The target was a nuclear transport factor 2 family protein from Tsuneonella.

Target sequence: MRRLRLLPFFERKPSKVALTRAFVDALNARDFAAVERMLTPTMTYRDTANYPIGPRDRYLEALRRIFEIVPDMKIVFDSVTPKGSDVLCRGRIVSDDPAECVEGLWKVTFHGDQLCEIHSYREGNARPLRRVLEH

Starting nanobody, numbered sequentially along the chain: QVQLVESGGGLVQAGDSLRLSCAASGRTFIIFRMGWFRQAPGKERERVASIDVFDGDTDYADSVKGRFTISRDNAKRTLYLQMNTLKPEDTAVYYCAASNIFAGSYWGQGTQVTVSS

A model of the two together, with the target as the first chain:
Amino acid sequence: MRRLRLLPFFERKPSKVALTRAFVDALNARDFAAVERMLTPTMTYRDTANYPIGPRDRYLEALRRIFEIVPDMKIVFDSVTPKGSDVLCRGRIVSDDPAECVEGLWKVTFHGDQLCEIHSYREGNARPLRRVLEH
Amino acid sequence: QVQLVESGGGLVQAGDSLRLSCAASGRTFIIFRMGWFRQAPGKERERVASIDVFDGDTDYADSVKGRFTISRDNAKRTLYLQMNTLKPEDTAVYYCAASNIFAGSYWGQGTQVTVSS
């Protein structure tokens, strides 16, 4: 049994694309323990207006609140493309509430195998994530 | 966590084909690479083939190149190994395996493949 946990047994490490897709899937699964492990403690999320949410614990709080407000929210990446040392994603936020549906771009920056910056460029007048922290 | 269940093993003759399947369930979203290992009696477990879940990058052991093809069905979360032109030397227990993004690993219980001459 212990030998079945040898690392790295395929002689491959996850690509930044794989890390990015796993992060979105963890968000959609509401697996906050996995999400937390994927983020550096000092990470920053930035919205279209370049407004920061950080560090990690503050960003996790914002995520918990938006998923409570929009429980059916799903993030769908239509493309995930390496761009230098970053990853550029094109995608959509989907919900039964049309006011919560948006298209956008996300740029993800890494420190090692963890995400250290997420910059969201959302189209339209959808609620900025920072608003959920203003209570 | 992640559970892996192999199927499709059996007894065949040299030159025959066989397709192995591996069904994945549980927290599969953290898996980035899946593959097959095999262990013949008295030998160490060896890598056979692997595939990246997201971009489809494949890797094969030299002993199986051109004869085996790894693939997966994203919708069914099922991994396949198509084994053609089987040889007695391919006789082994075949294990499905997966790597997660946190350096963890998962193994199935194995399926026997026996190739008689």
């Amino acid at each position: 049994m212990r030998r079945l946990r040898l690392l790295p047994f395929f002689e491959r490490k996850p690509s930044k694309v794989a890390l990015t897709r796993a992060f979105v899937d963890a968000l959609n699964a509401r697996d906050f323990a996995a999400v937390e492990r994927m983020l550096t403690p000092t990470m920053t999320y930035r919205d279209t207006a370049n407004y920061p949410i950080g560090p990690r614990d503050r960003y996790l709080e914002a995520l918990r609140r938006i998923f409570e407000i929009v429980p059916d929210m799903k993030i769908v990446f239509d493309s995930v493309t390496p761009k230098g040392s970053d990853v550029l994603c094109r995608g959509r936020i989907v919900s039964d509430d049309p006011a919560e549906c948006v298209e956008g771009l996300w740029k993800v920056t890494f420190h090692g195998d963890q995400l250290c910056e997420i910059h969201s460029y959302r189209e339209g007048n959808a609620r900025p994530l920072r608003r959920v922290l203003e209570h | 966590q992640v559970q892996l269940v192999e199927s499709g093993g059996g007894l065949v003759q040299a030159g025959d084909s066989l397709r192995l399947s591996c069904a994945a369930s549980g927290r599969t979203f953290i898996i980035f690479r899946m593959g097959w290992f095999r262990q013949a009696p008295g030998k160490e477990r060896e890598r056979v083939a692997s595939i990246d879940v997201f971009d489809g990058d494949t890797d094969y052991a030299d002993s199986v190149k051109g004869r085996f093809t790894i693939s997966r069905d994203n919708a069914k979360r099922t991994l396949y190994l198509q084994m053609n032109t089987l040889k007695p030397e391919d006789t082994a227990v075949y294990y499905c395996a997966a790597s997660n993004i946190f350096a963890g690993s998962y193994w199935g219980q194995g399926t026997q493949v026996t190739v008689s001459s």

All structures and outcomes described here were computed predictions, and none was confirmed by experiment.

## Round 1: Ser50

The first mutation changed the binder's serine 50 to phenylalanine. This CDR2 serine rested against the target's Phe10. Predicted binding was reduced, and the starting design remained the running best. The variant could not be placed reliably on the target, perhaps because the site had too little room for a ring.

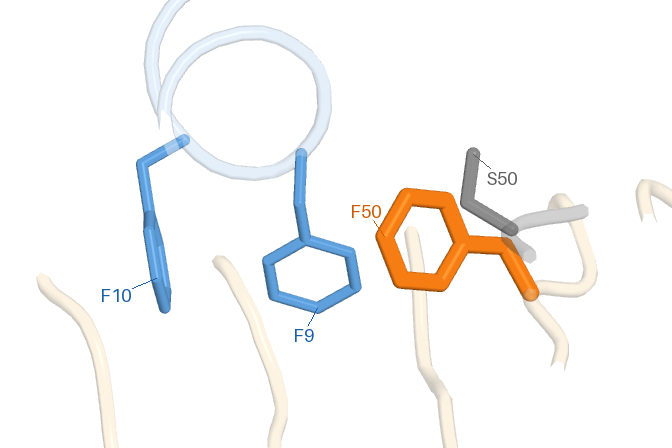
Serine 50 (gray) to phenylalanine (orange), with the target's Phe9 and Phe10 (blue). Here and below, any dashes link polar atoms that lie close in one sampled model; the description keeps to bonds found in a majority of the models.

## Round 2: Arg33 and Asp57

Arginine 33 to tyrosine in CDR1 was paired with aspartate 57 to alanine in CDR2. Arg33 lay against the target's Phe10 and the similarly charged Arg12, with which Asp57 formed a salt bridge. The pair greatly reduced predicted binding and was discarded. No dependable complex emerged, though losing a negative charge near Arg12 may have contributed.

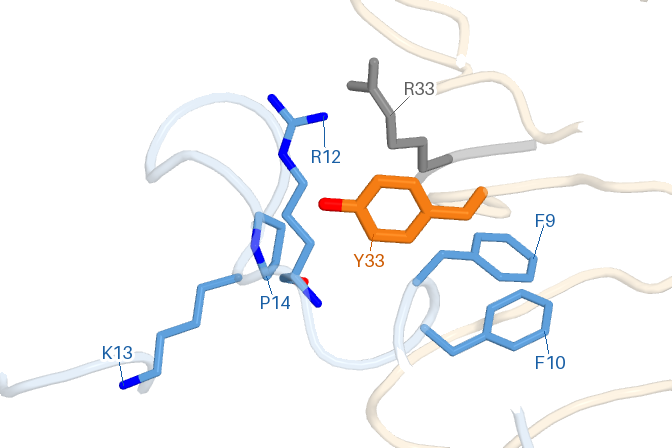
Arginine 33 to tyrosine, near the target's Phe9, Phe10 and Arg12.

## Round 3: Phe54 and Phe102

This round combined phenylalanine 54 to leucine in CDR2 with phenylalanine 102 to isoleucine in CDR3. Both rings met helical parts of the target, Phe54 at Ala18 and Arg21, and Phe102 at Ala34, Arg37 and Met38. Predicted binding was sharply reduced, and neither mutation was kept. The binder's placement became uncertain. Smaller, branched side chains may have covered the helices less well than flat rings.

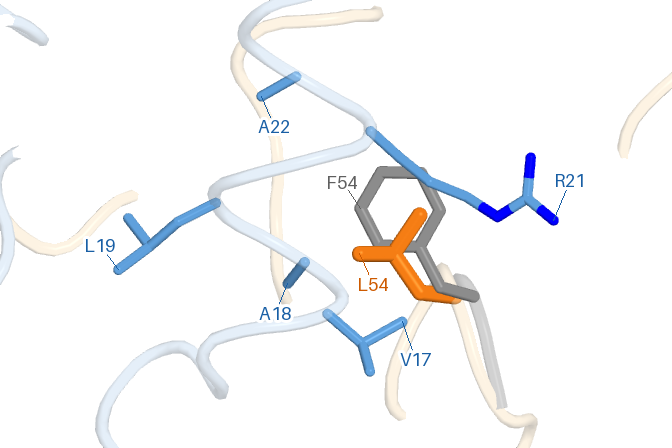
Phenylalanine 54 to leucine, overlaid on the earlier pose, beside the target's Ala18, Arg21 and Ala22.

## Round 4: Phe32 and Ser50

Phenylalanine 32 to leucine came with serine 50 to asparagine. Phe32, in CDR1, lay along the target's loop at Arg12, Lys13 and Pro14, while Ser50 met the target's Phe10. A large reduction in predicted binding left the starting design in place. With no reliable complex to inspect, the loss could not be traced to either mutation.

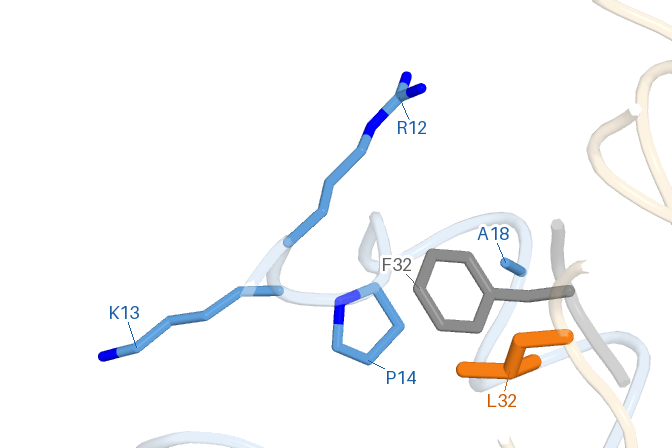
Phenylalanine 32 to leucine, with the target's Arg12, Lys13 and Pro14.

## Round 5: Phe54

A single mutation, phenylalanine 54 to tyrosine, added a hydroxyl to the ring touching the target's Ala18 and Arg21. Predicted binding improved, and the variant became the running best. Tyr54 kept both contacts, reached the target's Ala22 and hydrogen bonded to its Asp25, although the binder's Ser99 lost contact with target Phe10. The gain probably came from adding a polar bond while preserving aromatic packing.

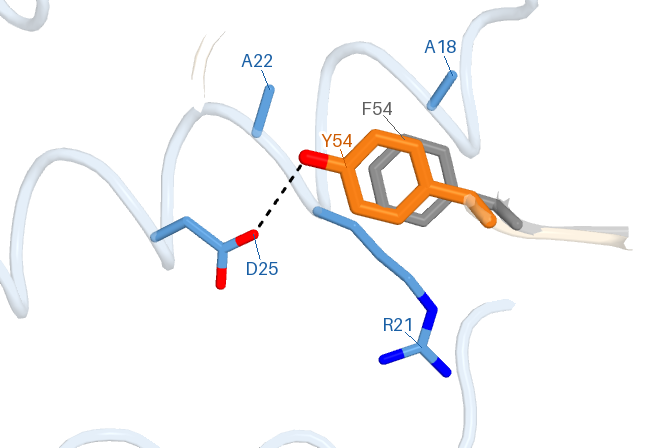
Phenylalanine 54 to tyrosine, with the target's Ala18, Arg21, Ala22 and Asp25.

## Round 6: Ser99

Next came serine 99 to arginine, at a CDR3 position touching the target's Phe9. This improved predicted binding and was carried forward. The binder shifted, bringing framework Trp107 against the target's Phe10. Arg99 contacted target Phe9 and Phe10 and hydrogen bonded to their backbone and that of Arg12. Its length likely let it lie along the rings while offering donors to backbone carbonyls.

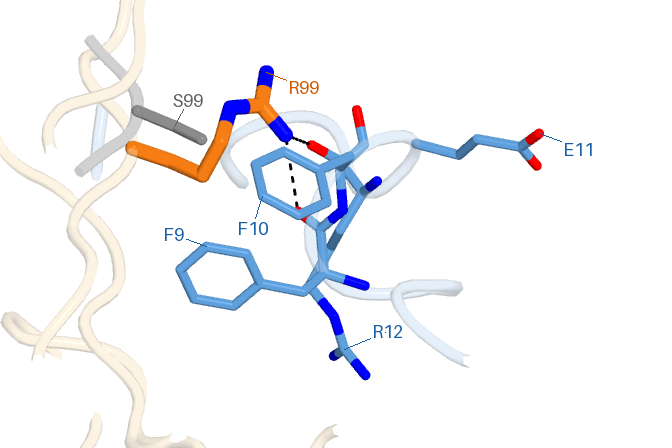
Serine 99 to arginine, beside the target's Phe9 through Arg12.

## Round 7: Gly35 and Ala98

Glycine 35 to tryptophan in CDR1 and alanine 98 to tyrosine in CDR3 enlarged two residues that only grazed the target's Phe9. Predicted binding was greatly reduced, so both were dropped. Trp35 reached the target's Phe10, but Tyr98 found no stable partner. The binder moved, and its Arg27 lost a salt bridge to target Asp31, suggesting that the added bulk disturbed the wider fit.

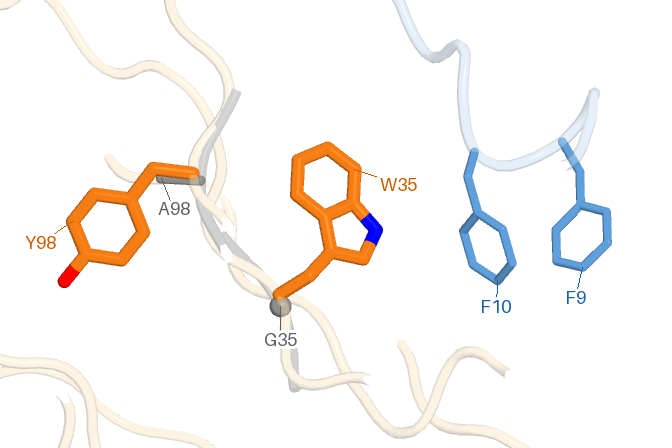
Glycine 35 to tryptophan and alanine 98 to tyrosine, with the target's Phe9 and Phe10.

## Round 8: Phe29 and Ala103

Phenylalanine 29 to asparagine in CDR1 accompanied alanine 103 to leucine in CDR3. Phe29 covered the target's Asp25, Ala26, Ala29, Asp31 and Ala34, whereas Ala103 made no consistent contact. With predicted binding improved, the pair entered the running best.

Asn29 stayed against target Asp25, Ala26 and Ala29 and hydrogen bonded to Asp31, while Leu103 brushed the target's Arg12 and Pro14. The binder's Arg99 lost its backbone bonds to Phe9 and Arg12. An amide plausibly suited the acidic patch better than a phenyl ring, but neither mutation was tested alone.

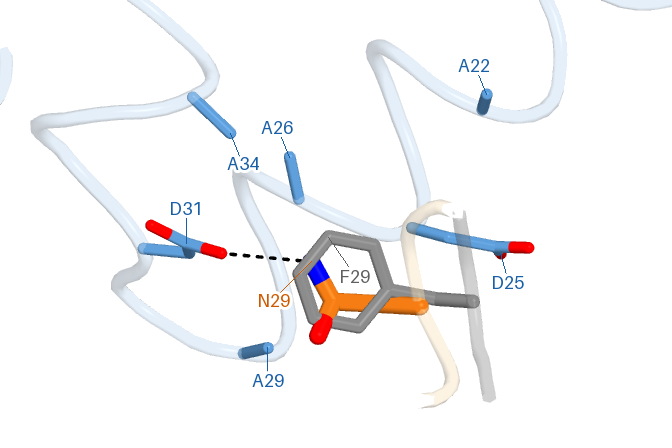
Phenylalanine 29 to asparagine, facing the target's Asp25, Ala26, Ala29 and Asp31.

## Round 9: Asp59 and Ile101

The mutations were aspartate 59 to tyrosine in CDR2 and isoleucine 101 to valine in CDR3. Asp59 formed a salt bridge with the target's Arg12, and Ile101 touched its Pro14, Leu19, Ala22 and Met38. Predicted binding improved, and both were retained.

Tyr59 had no lasting contact, Val101 kept only Leu19, and the binder's Asp57 also lost its bridge to Arg12. These losses did not explain the result. The benefit may have been indirect, since the binder's Arg33 gained hydrogen bonds to the backbone of target Phe9 and Arg12, and framework Arg47 settled against Phe9.

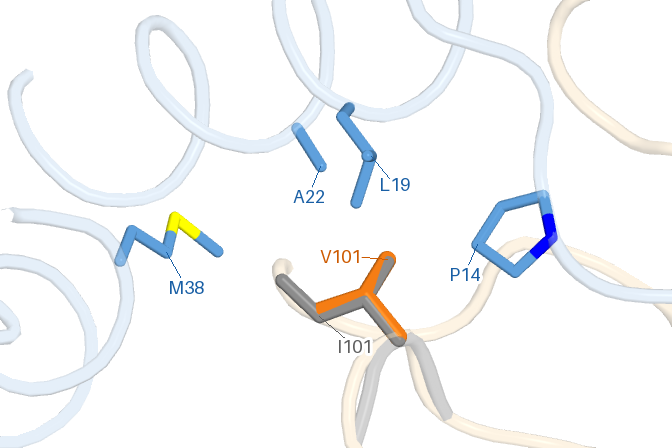
Isoleucine 101 to valine, among the target's Pro14, Leu19, Ala22 and Met38.

## Round 10: Arg33 and Tyr54

Arginine 33 to glycine was combined with tyrosine 54 to tryptophan. Arg33 held the target's Phe9 and Arg12, and Tyr54 lay along its helix, bonded to Asp25. Predicted binding was strongly reduced, and the running best stood. In a shifted complex, Gly33 only skimmed target Phe9 and Phe10, while Trp54 stayed on the helix without the hydrogen bond. Either the missing side chain or the missing hydroxyl could have been responsible.

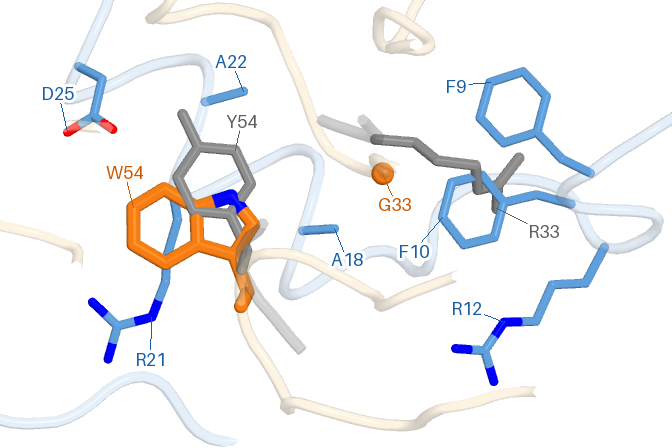
Tyrosine 54 to tryptophan and arginine 33 to glycine, with target residues including Phe9, Arg12, Arg21 and Asp25.

## Round 11: Arg33 and Ser105

Arginine 33 to leucine again replaced the residue bonded to the target's Phe9 and Arg12. It came with serine 105 to asparagine, at a CDR3 position in faint contact with target Phe10. Predicted binding was essentially unchanged, and the variant was not adopted.

Leu33 still leaned on Phe9 and Arg12, Asn105 met Phe10 more fully, and the binder's Arg99 regained its backbone bond to Arg12. Packing may therefore have mattered more than charge at position 33, although the other changes could have masked a loss.

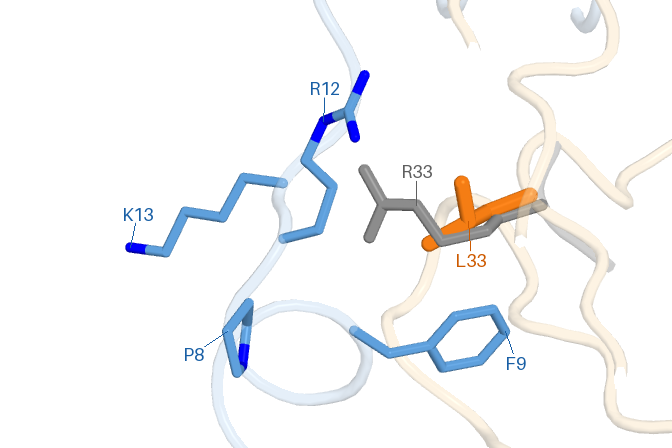
Arginine 33 to leucine, with the target's Pro8, Phe9, Arg12 and Lys13.

## Round 12: Tyr54 and Phe102

Tyrosine 54 to leucine was tested with phenylalanine 102 to glutamine. On the target, Tyr54 contacted Ala18, Arg21, Ala22 and Asp25, and Phe102 contacted Ala34, Arg37 and Met38. The result was a large reduction in predicted binding, and both were rejected. As in round 3, removing both rings left no credible placement, suggesting that at least one was an anchor.

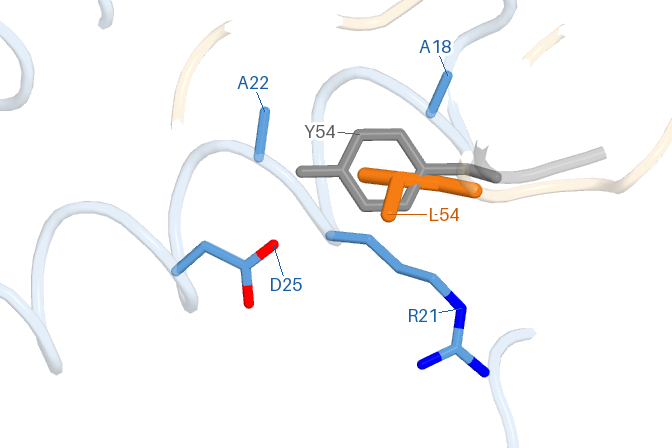
Tyrosine 54 to leucine, with the target's Ala18, Arg21, Ala22 and Asp25.

## Round 13: Asp52

Aspartate 52 to serine altered a CDR2 residue that formed a salt bridge with the target's Arg12. On its own, it greatly reduced predicted binding and was not kept. Ser52 made no persistent contact, and the binder's Arg33 and Asp55 lost their hydrogen bonds to the target. A renewed bridge from binder Asp57 to Arg12 did not compensate, so Asp52 probably held that arginine where it supported the neighboring bonds.

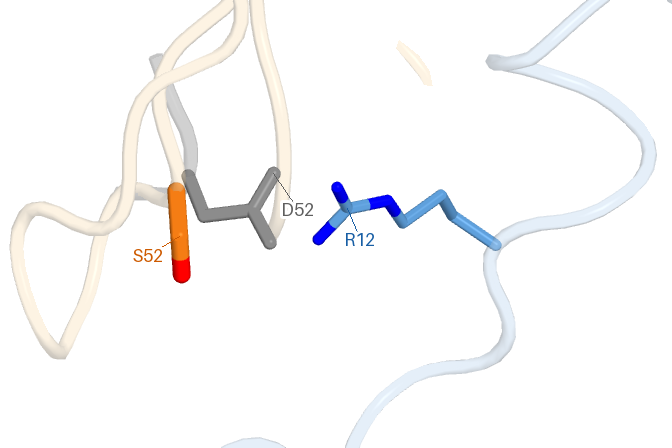
Aspartate 52 to serine, with the target's Arg12.

## Round 14: Asn29 and Gly35

Asparagine 29 to leucine was joined by glycine 35 to alanine. Asn29 hydrogen bonded to the target's Asp31, and Gly35 lightly touched its Phe9. Predicted binding was much reduced, leaving the running best as it was. The complex was too uncertain to interpret, but loss of the amide and crowding at position 35 were both possible causes.

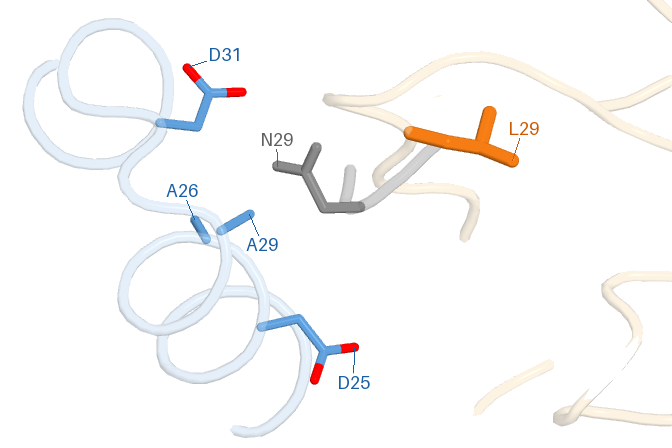
Asparagine 29 to leucine, with the target's Asp25, Ala26, Ala29 and Asp31.

## Round 15: Phe32 and Arg99

Phenylalanine 32 to valine was paired with arginine 99 to leucine. Phe32 rested on the target's Lys13 and Pro14, while Arg99 touched its Phe9 and Phe10 and bonded to the latter's backbone. Predicted binding was greatly reduced, and the pair was set aside. The binder repositioned, with Val32 against target Pro14 and Ala18 and Leu99 against Phe10 and Pro14. These nonpolar contacts apparently could not replace the ring, the backbone bond or both.

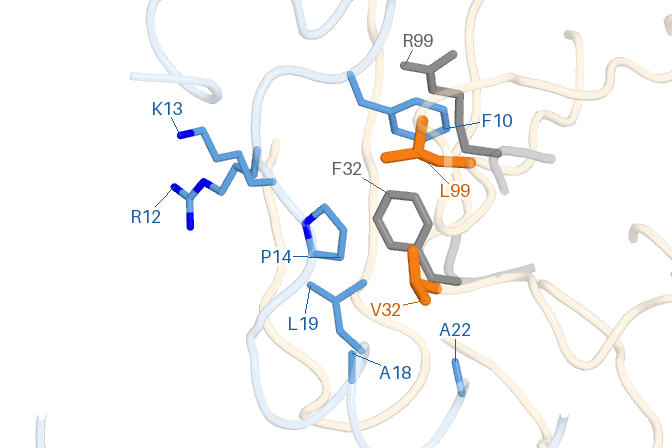
Phenylalanine 32 to valine and arginine 99 to leucine, near the target's Phe10, Lys13, Pro14 and Ala18.

## The final design

The best design came from round 9. It carried Asn29, Tyr54, Tyr59, Arg99, Val101 and Leu103, and its predicted binding was greatly improved over the start, with a confidently modelled interface.

Final sequence: QVQLVESGGGLVQAGDSLRLSCAASGRTNIIFRMGWFRQAPGKERERVASIDVYDGDTYYADSVKGRFTISRDNAKRTLYLQMNTLKPEDTAVYYCAARNVFLGSYWGQGTQVTVSS

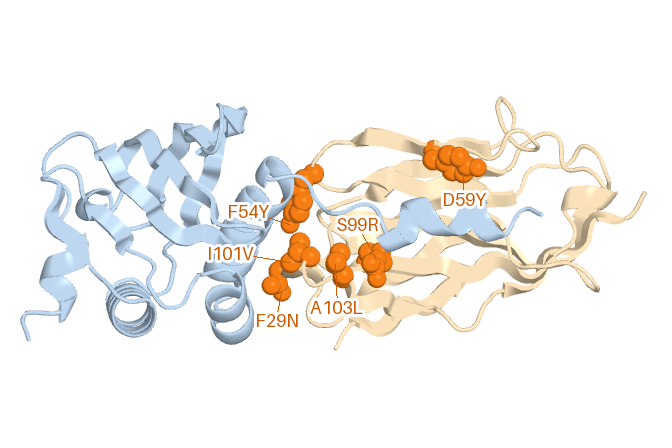
The final complex, with the target in pale blue, the binder in pale orange and the mutated side chains as orange spheres.

Along the target's helices, the predictions favored a binder that combined packing with polar bonds. Tyr54 faced target Asp25, Asn29 and Arg27 engaged target Asp31, and the nonpolar Val101 and Phe102 covered target Leu19 and Met38, respectively.

Around the target's Phe9, Phe10 and Arg12, they favored an acid at binder position 52, an arginine reaching the backbone from 99, and a side chain large enough to pack at 33. The framework rings Phe37 and Trp107 completed this surface. Tyr54, Arg99 and Asp52 had the clearest support, because single mutations isolated their effects.

The predictions argued against removing the charge at 52 or placing a ring at 50. On the weaker evidence of paired mutations, they also disfavored enlarging Gly35, shrinking Phe32, or giving up the rings at 54 and 102 together.